The binder covers a mixed surface on an AAA family ATPase from Enterococcaceae: a helical stretch carrying both charged and hydrophobic side chains, an exposed piece of strand backbone, and the surrounding loops. Every structure and outcome here is computed rather than measured.

Target sequence: MIYSAKKIFVCGIHGVGKTSFIKNSDSLQAYTKYTCSELIKNYSGQEFKFKKIDNLSNNQDILLDAVNYYVNEEMVLLDGHVVLFNKEKKIEIIDISIFKCLSIEYIIFLQADPKIIFERLVKRDGGTWLTLDLIEEAQNIEREKVIEYSKSLKINCDIYTWDQLESVFNRKVFSFNL

Starting minibinder, 77 residues: MTDEERLDAKMDHIAWATMNNQEAGFEIAVDMAREYISDPEAQYNAALSIGERAFGAEENPELAEAFAQRVYDALRQ

Here is the predicted structure of the unmutated complex.
Amino acid sequence: MIYSAKKIFVCGIHGVGKTSFIKNSDSLQAYTKYTCSELIKNYSGQEFKFKKIDNLSNNQDILLDAVNYYVNEEMVLLDGHVVLFNKEKKIEIIDISIFKCLSIEYIIFLQADPKIIFERLVKRDGGTWLTLDLIEEAQNIEREKVIEYSKSLKINCDIYTWDQLESVFNRKVFSFNL
Amino acid sequence: MTDEERLDAKMDHIAWATMNNQEAGFEIAVDMAREYISDPEAQYNAALSIGERAFGAEENPELAEAFAQRVYDALRQ
Repeated sequence: MIYSAKKIFVCGIHGVGKTSFIKNSDSLQAYTKYTCSELIKNYSGQEFKFKKIDNLSNNQDILLDAVNYYVNEEMVLLDGHVVLFNKEKKIEIIDISIFKCLSIEYIIFLQADPKIIFERLVKRDGGTWLTLDLIEEAQNIEREKVIEYSKSLKINCDIYTWDQLESVFNRKVFSFNL
Repeated sequence: MTDEERLDAKMDHIAWATMNNQEAGFEIAVDMAREYISDPEAQYNAALSIGERAFGAEENPELAEAFAQRVYDALRQ
């Protein structure tokens, strides 16, 4: 028996509007949503608070451990990234083997104009260390990787452009049956 | 691993979270400071170190200071 939940993976660079997209997609409301950063946060806090950590994992391994610890539904929505930045501010790509370990069955990739992403980050956070060029590069790499991974894993990948400003709202934008 | 090394590892992790998602990093930094650091000046300085690691102390000092102030302010509420 496999304990790993099957995942619908929603990805796109931070600032692209994943939360808004999910909120406006009625078909996605049926699934418990987990956010990778919250899973890492909660798991990391528990590890430091309650037990000695014998072997500090990198952030990809922490995600796998957190998912195994917290997620036990049959199918869930996983809000995350394929592209992240390491401490040297270089692009780091989550390996395809992690996707297999996460049991990802469907990929939804969100993209937007890099200027819109930049503006969303500045508005929400008061500023960002990311440049327009880096946002564009990271988004392009992530799009290429989700296409590559979906073909290798033989799973569906849907790509959506989510360029609407936060003041535009409330339409059904995604519907599917699993 | 010493207590100092553990705190440094926590700060590195929070900095990584912050550089990839400022709001996530902020929440973790507040939780960490509230639980482990009682002195207000030390809370600010820990948050500043996190911001400096995340944004670049030389490249974006104003972002690091804004982050530290935001964490400090949240701890005062």

At the start, the binder's first helix supplies much of the interface. Its Trp16 and Asn20 hydrogen-bond to the backbone of target Phe85, its Met19 lies between that strand and target Trp129, and its Asp12 pairs with target Lys87. The second helix sets Glu27, Ile28 and Asp31 around target Lys41, while the third and fourth bring Phe55 and Leu63 against target Trp129. Each variant is compared with its parent, the best design up to that point.

N60A appears detrimental to predicted binding. Binder Asn60 sits in a loop and only grazes target Trp129, yet with alanine there the complex cannot be placed reliably. So slight a contact does not explain the loss, though the asparagine may help shape its own loop. The starting design remains the parent.

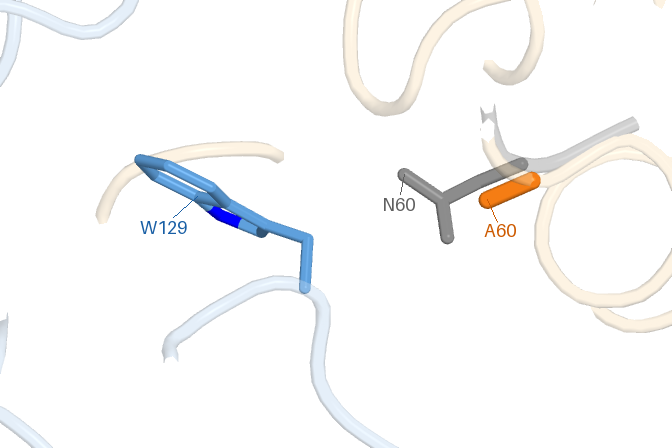
N60A beside target Trp129, with the old side chain in gray, the new one in orange and the target in blue. In every panel, a dashed line is a polar contact in that particular model; a bond that most other predictions lack is treated as absent in the text.

By the model's reckoning, the W16N+N60V variant is a weaker binder than the parent. Besides its backbone hydrogen bond, binder Trp16 rests against target Asn59, Leu84 and Asn86, a spread that asparagine is probably too small to cover. No dependable binding mode emerges, and because the binder's loop changes too, neither swap can be blamed alone. Both are dropped.

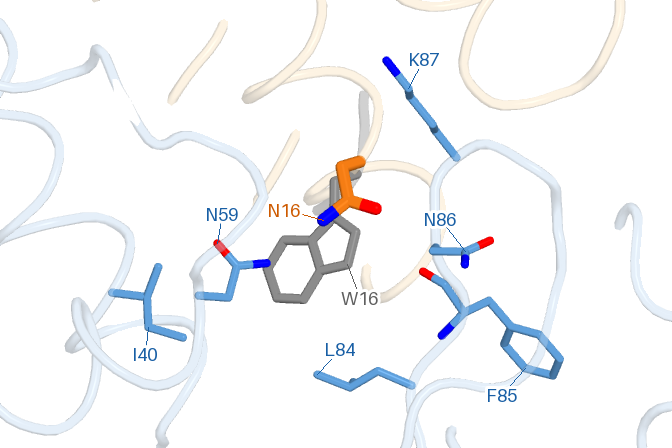
The W16N swap, with target residues including Asn59, Leu84, Phe85 and Asn86.

With I28F, predicted engagement of the target intensifies. On the binder's second helix, Ile28 meets only target Lys41, whereas phenylalanine also reaches target Ser37 and Glu38. The broad ring plausibly covers more of the carbon-rich parts of these polar side chains. The gain comes despite a lost hydrogen bond between binder His13 and target Asn59, and I28F is carried forward.

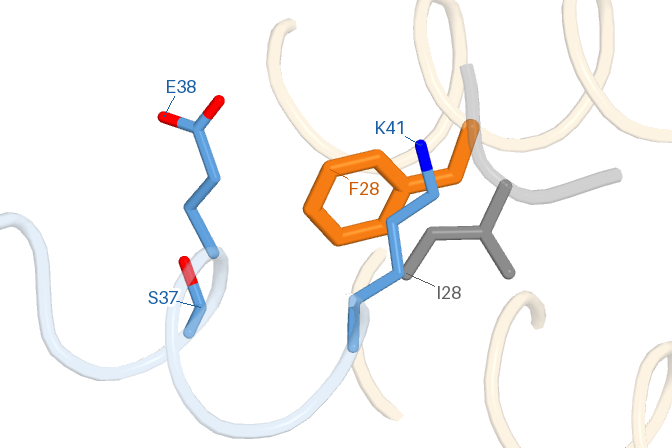
I28F alongside target Ser37, Glu38 and Lys41.

The L63D variant is expected to associate far less readily than the parent. Leu63, on the binder's fourth helix, lies against the target loop of Gly127, Thr128 and Trp129, and with aspartate the docking becomes uncertain. A carboxylate is costly to strip of water and is probably a poor substitute for leucine beside an indole ring. Leucine stays.

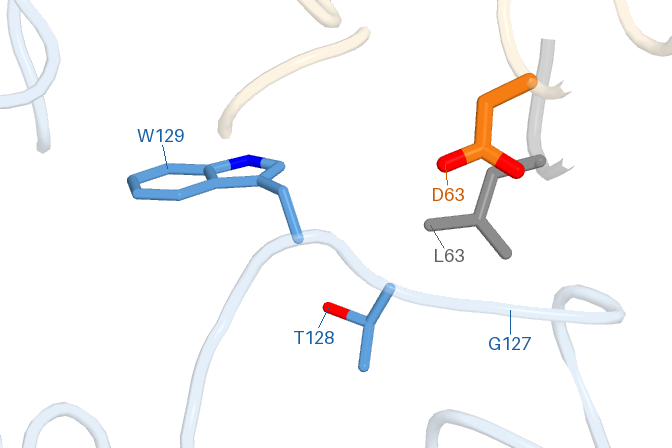
L63D at the target loop of Gly127, Thr128 and Trp129.

The M19Y variant's affinity is estimated to be far lower than the parent's. Binder Met19 fits among target Phe85, Asn86, Lys89 and Trp129, and its backbone hydrogen-bonds to that tryptophan. The tyrosine variant has no trustworthy placement, so I can only infer that a flexible thioether suits this niche better than a rigid, bulky ring. The swap is discarded.

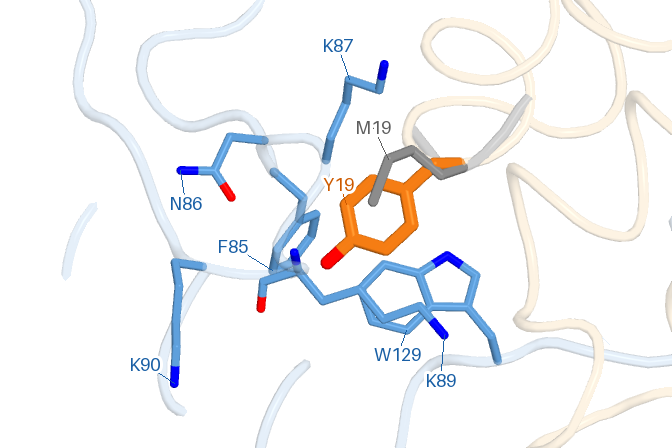
M19Y laid onto the parent's pose, with target residues including Phe85, Asn86, Lys89 and Trp129.

K10Y appears strongly beneficial to modelled binding. Lys10, on the binder's first helix, only skims target Gly45 and Phe50 in this parent, while tyrosine settles against target Ser44, Phe48 and Leu56. An aromatic ring seems a natural partner for that largely hydrophobic patch.

The binder also shifts. Its Arg6 now meets target Phe48 and Lys51 and hydrogen-bonds to the Phe48 backbone, while its His13 leaves target Ile53 and its Phe55 loses a backbone hydrogen bond to target Lys89. The gain may therefore reflect the new seating as well as the ring. This variant becomes the parent.

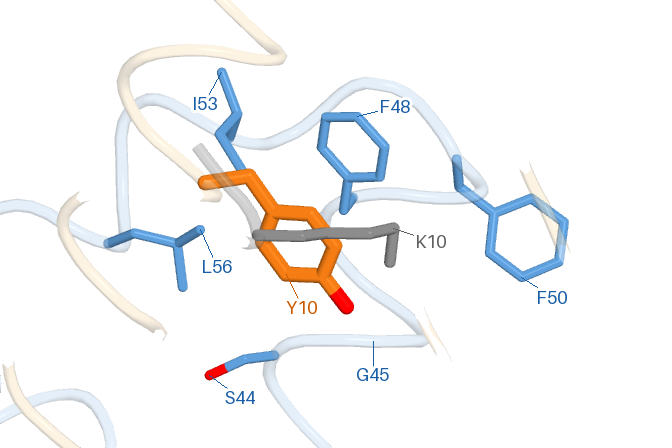
K10Y among target residues including Ser44, Phe48 and Leu56.

The model rates the F28A variant a much weaker binder than the parent. In the shifted complex, binder Phe28 leans on target Lys41, and cutting it back to a methyl group leaves no well-defined bound arrangement. In this parent, the ring seems to be an important support for the second helix, and it is retained.

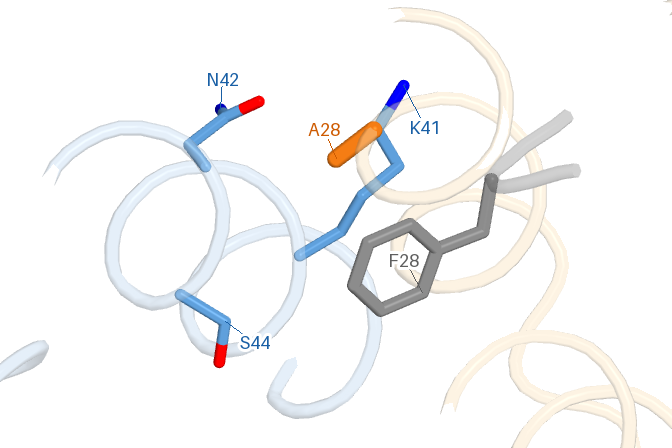
F28A superposed on the parent's pose, near target Lys41, Asn42 and Ser44.

With R6A, computed engagement persists essentially unchanged. Arg6, early in the binder's first helix, hydrogen-bonds to the backbone of target Phe48 and lies along target Phe48, Lys51 and Ile53. Alanine keeps only a light touch on Phe48 and Ile53. The arginine's contacts look substantial but apparently add little, perhaps because ordering a long, exposed side chain costs about what it returns. The parent keeps Arg6.

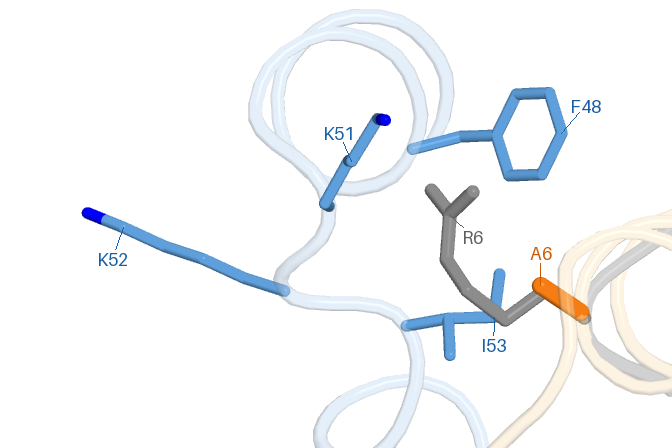
R6A near target Phe48, Lys51, Lys52 and Ile53.

The N20S variant is predicted to associate much less readily than the parent. Binder Asn20 sits against target Leu84 and Phe85 and hydrogen-bonds to the Phe85 backbone; with serine, the model cannot settle on a complex. Serine is polar too, but it is shorter and probably cannot reach a partner held in place by a strand. Asparagine stays.

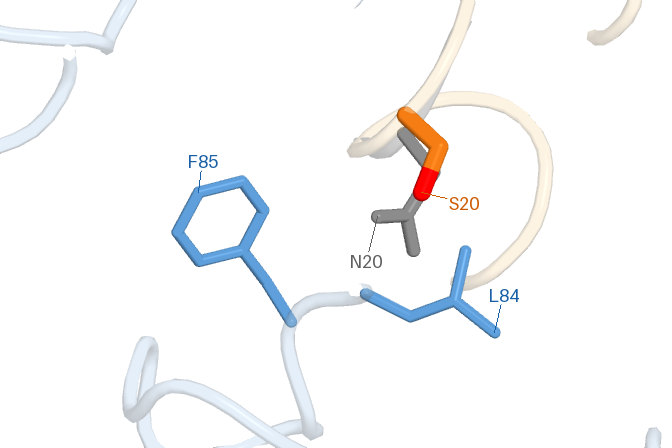
N20S next to target Leu84 and Phe85.

The A24V variant's affinity is estimated to be higher than the parent's. Ala24, on the binder's second helix, hardly reaches target Ser37, but valine contacts target Ser37, Glu38 and Lys41, its extra methyl groups presumably filling space against that helix.

Elsewhere, binder Tyr10 trades target Ser44 for Gly45, and binder His13 and Glu27 come against target Ser44 and Lys41, respectively. Binder Arg6 leaves target Ile53, and binder Asn21 loses its hydrogen bond to target His14. A24V joins the parent.

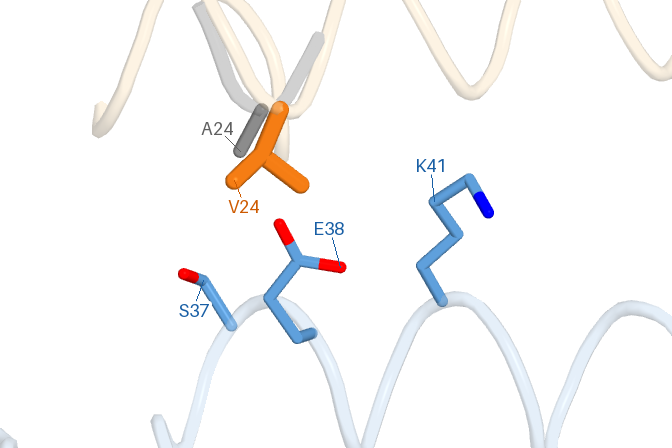
A24V facing target Ser37, Glu38 and Lys41.

L7W+A17L appears beneficial to predicted binding. Both swaps lie on the binder's first helix. Trp7 makes real contact with target Phe48, which Leu7 only brushes, and Leu17 reaches target Ser37, Ile40 and Lys41, where Ala17 has no consistent partner. Both add hydrophobic bulk, but their shares of the gain cannot be separated.

Binder Met1 also picks up target Asp54, binder Phe28 reaches target Gly45, and binder Glu27 exchanges simple contact with target Lys41 for a salt bridge. A backbone hydrogen bond from binder Arg53 to target Lys89 disappears. Both swaps are carried forward.

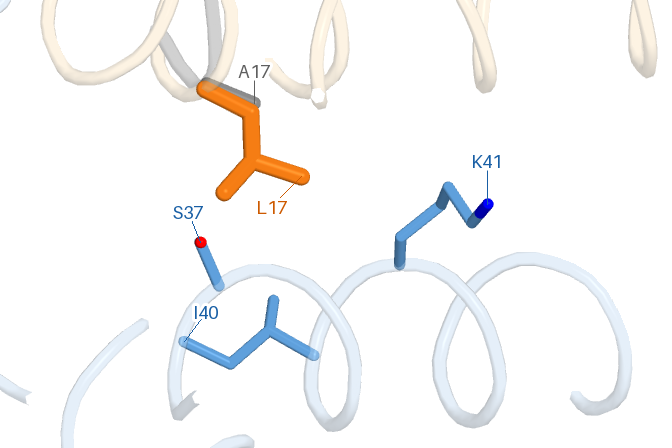
The A17L swap, with target Ser37, Ile40 and Lys41.

By the model's reckoning, the V24T variant is about as good a binder as the parent. Threonine at binder position 24 keeps valine's contacts with target Ser37 and Lys41, gives up Glu38 and adds a hydrogen bond to Ser37. The two side chains are nearly the same shape, which suggests that filling this space matters more than polarity. Valine is retained.

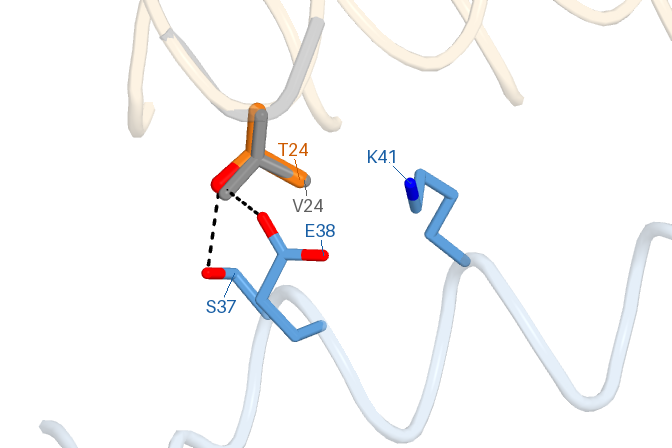
V24T beside target Ser37, Glu38 and Lys41.

With L17Y, modelled engagement wanes sharply. Tyrosine at binder position 17 still meets target Ser37 and Ile40, but leaves Lys41 and hydrogen-bonds to target Asn59. Binder His13 loses its own bond to Asn59 and turns to the backbone of target Leu56. Binder Trp16 and Met19 lose contact with target Ile40 and Lys89, respectively, although the backbone of binder Phe55 gains a bond to Lys89.

My reading is that tyrosine is too long for the site and unsettles its neighbours by more than the new hydrogen bonds repay. Leucine stays.

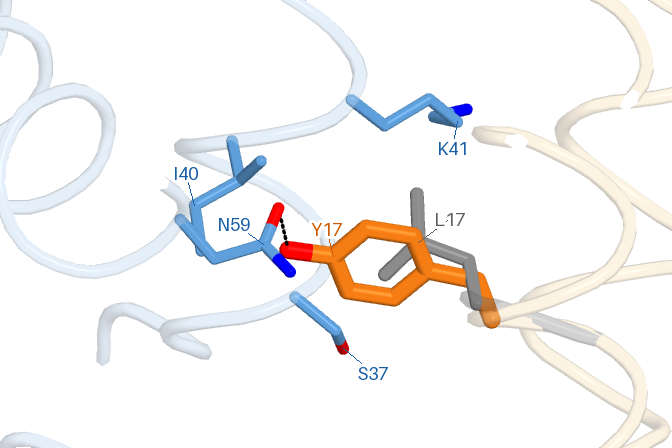
L17Y among target Ser37, Ile40, Lys41 and Asn59.

The E27R variant is expected to associate about as readily as the parent. Glu27, on the binder's second helix, forms a salt bridge with target Lys41 but sits close to the like-charged target Glu38. Arginine pairs with Glu38 instead, and binder His13 loses its hydrogen bond to target Asn59. With both charges on offer, the reversal seems to trade one salt bridge for another. The parent keeps Glu27.

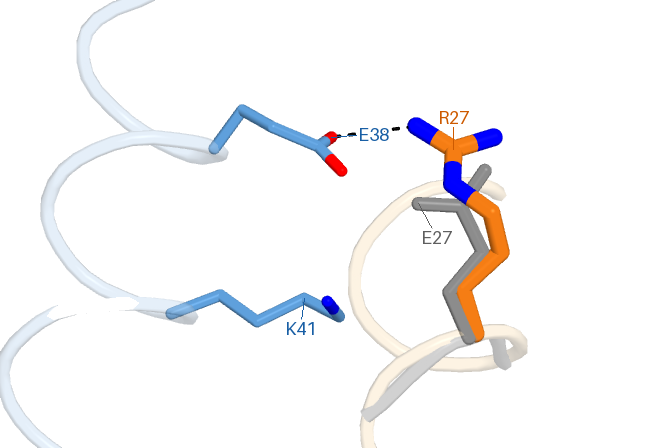
E27R with target Glu38 and Lys41.

With F28A made in the present parent, affinity is estimated to be close to that of the parent itself. Binder Phe28 contacts target Lys41 and Gly45, and alanine keeps only Lys41. Binder Arg53 regains its backbone hydrogen bond to target Lys89, while target Ser37 loses its contact with binder Leu17 and its hydrogen bond to binder Asn21.

The same swap is very costly in the earlier parent, which lacks Trp7, Leu17 and Val24. The latter two now lie against the same target helix and may make the ring dispensable, though no variant isolates that effect. The parent is unchanged.

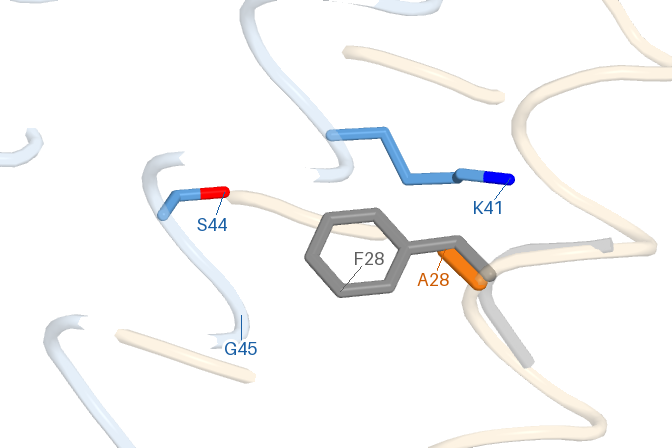
F28A near target Lys41, Ser44 and Gly45.

The best design of the series is L7W+K10Y+A17L+A24V+I28F, which has a confidently modelled interface and is predicted to bind far better than the start.

Its sequence: MTDEERWDAYMDHIAWLTMNNQEVGFEFAVDMAREYISDPEAQYNAALSIGERAFGAEENPELAEAFAQRVYDALRQ

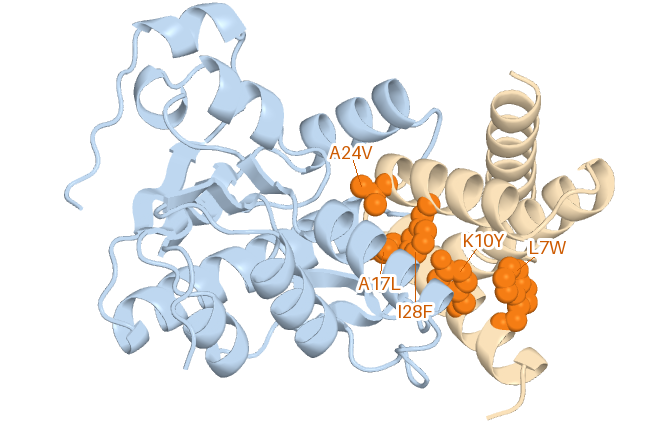
The whole final complex, with the target in pale blue, the binder in pale orange and the side chains that differ from the start as orange spheres.

Along the target's Leu84–Phe85 strand and its Trp129 loop, the predictions favor a binder with Asn20 to reach the backbone, a flexible Met19 and a hydrophobic Leu63. Serine, tyrosine and aspartate, respectively, are heavily penalized there. Binder Asn60 is preferred to alanine despite its slight contact, and Trp16 looks worth keeping, although it is never changed alone.

Across the target's helical stretch from Ser37 to Phe48, they favor well-sized hydrophobic cover. On the binder, that means an aromatic Tyr10 against target Phe48 and Leu56, a small branched valine or threonine at position 24, and Leu17 together with Trp7, avoiding the longer tyrosine at 17. Binder Phe28 matters while that cover is sparse and much less once it is filled in. The charges at binder positions 6 and 27 are negotiable, so on this face predicted binding seems to depend more on fit than on any particular polar contact.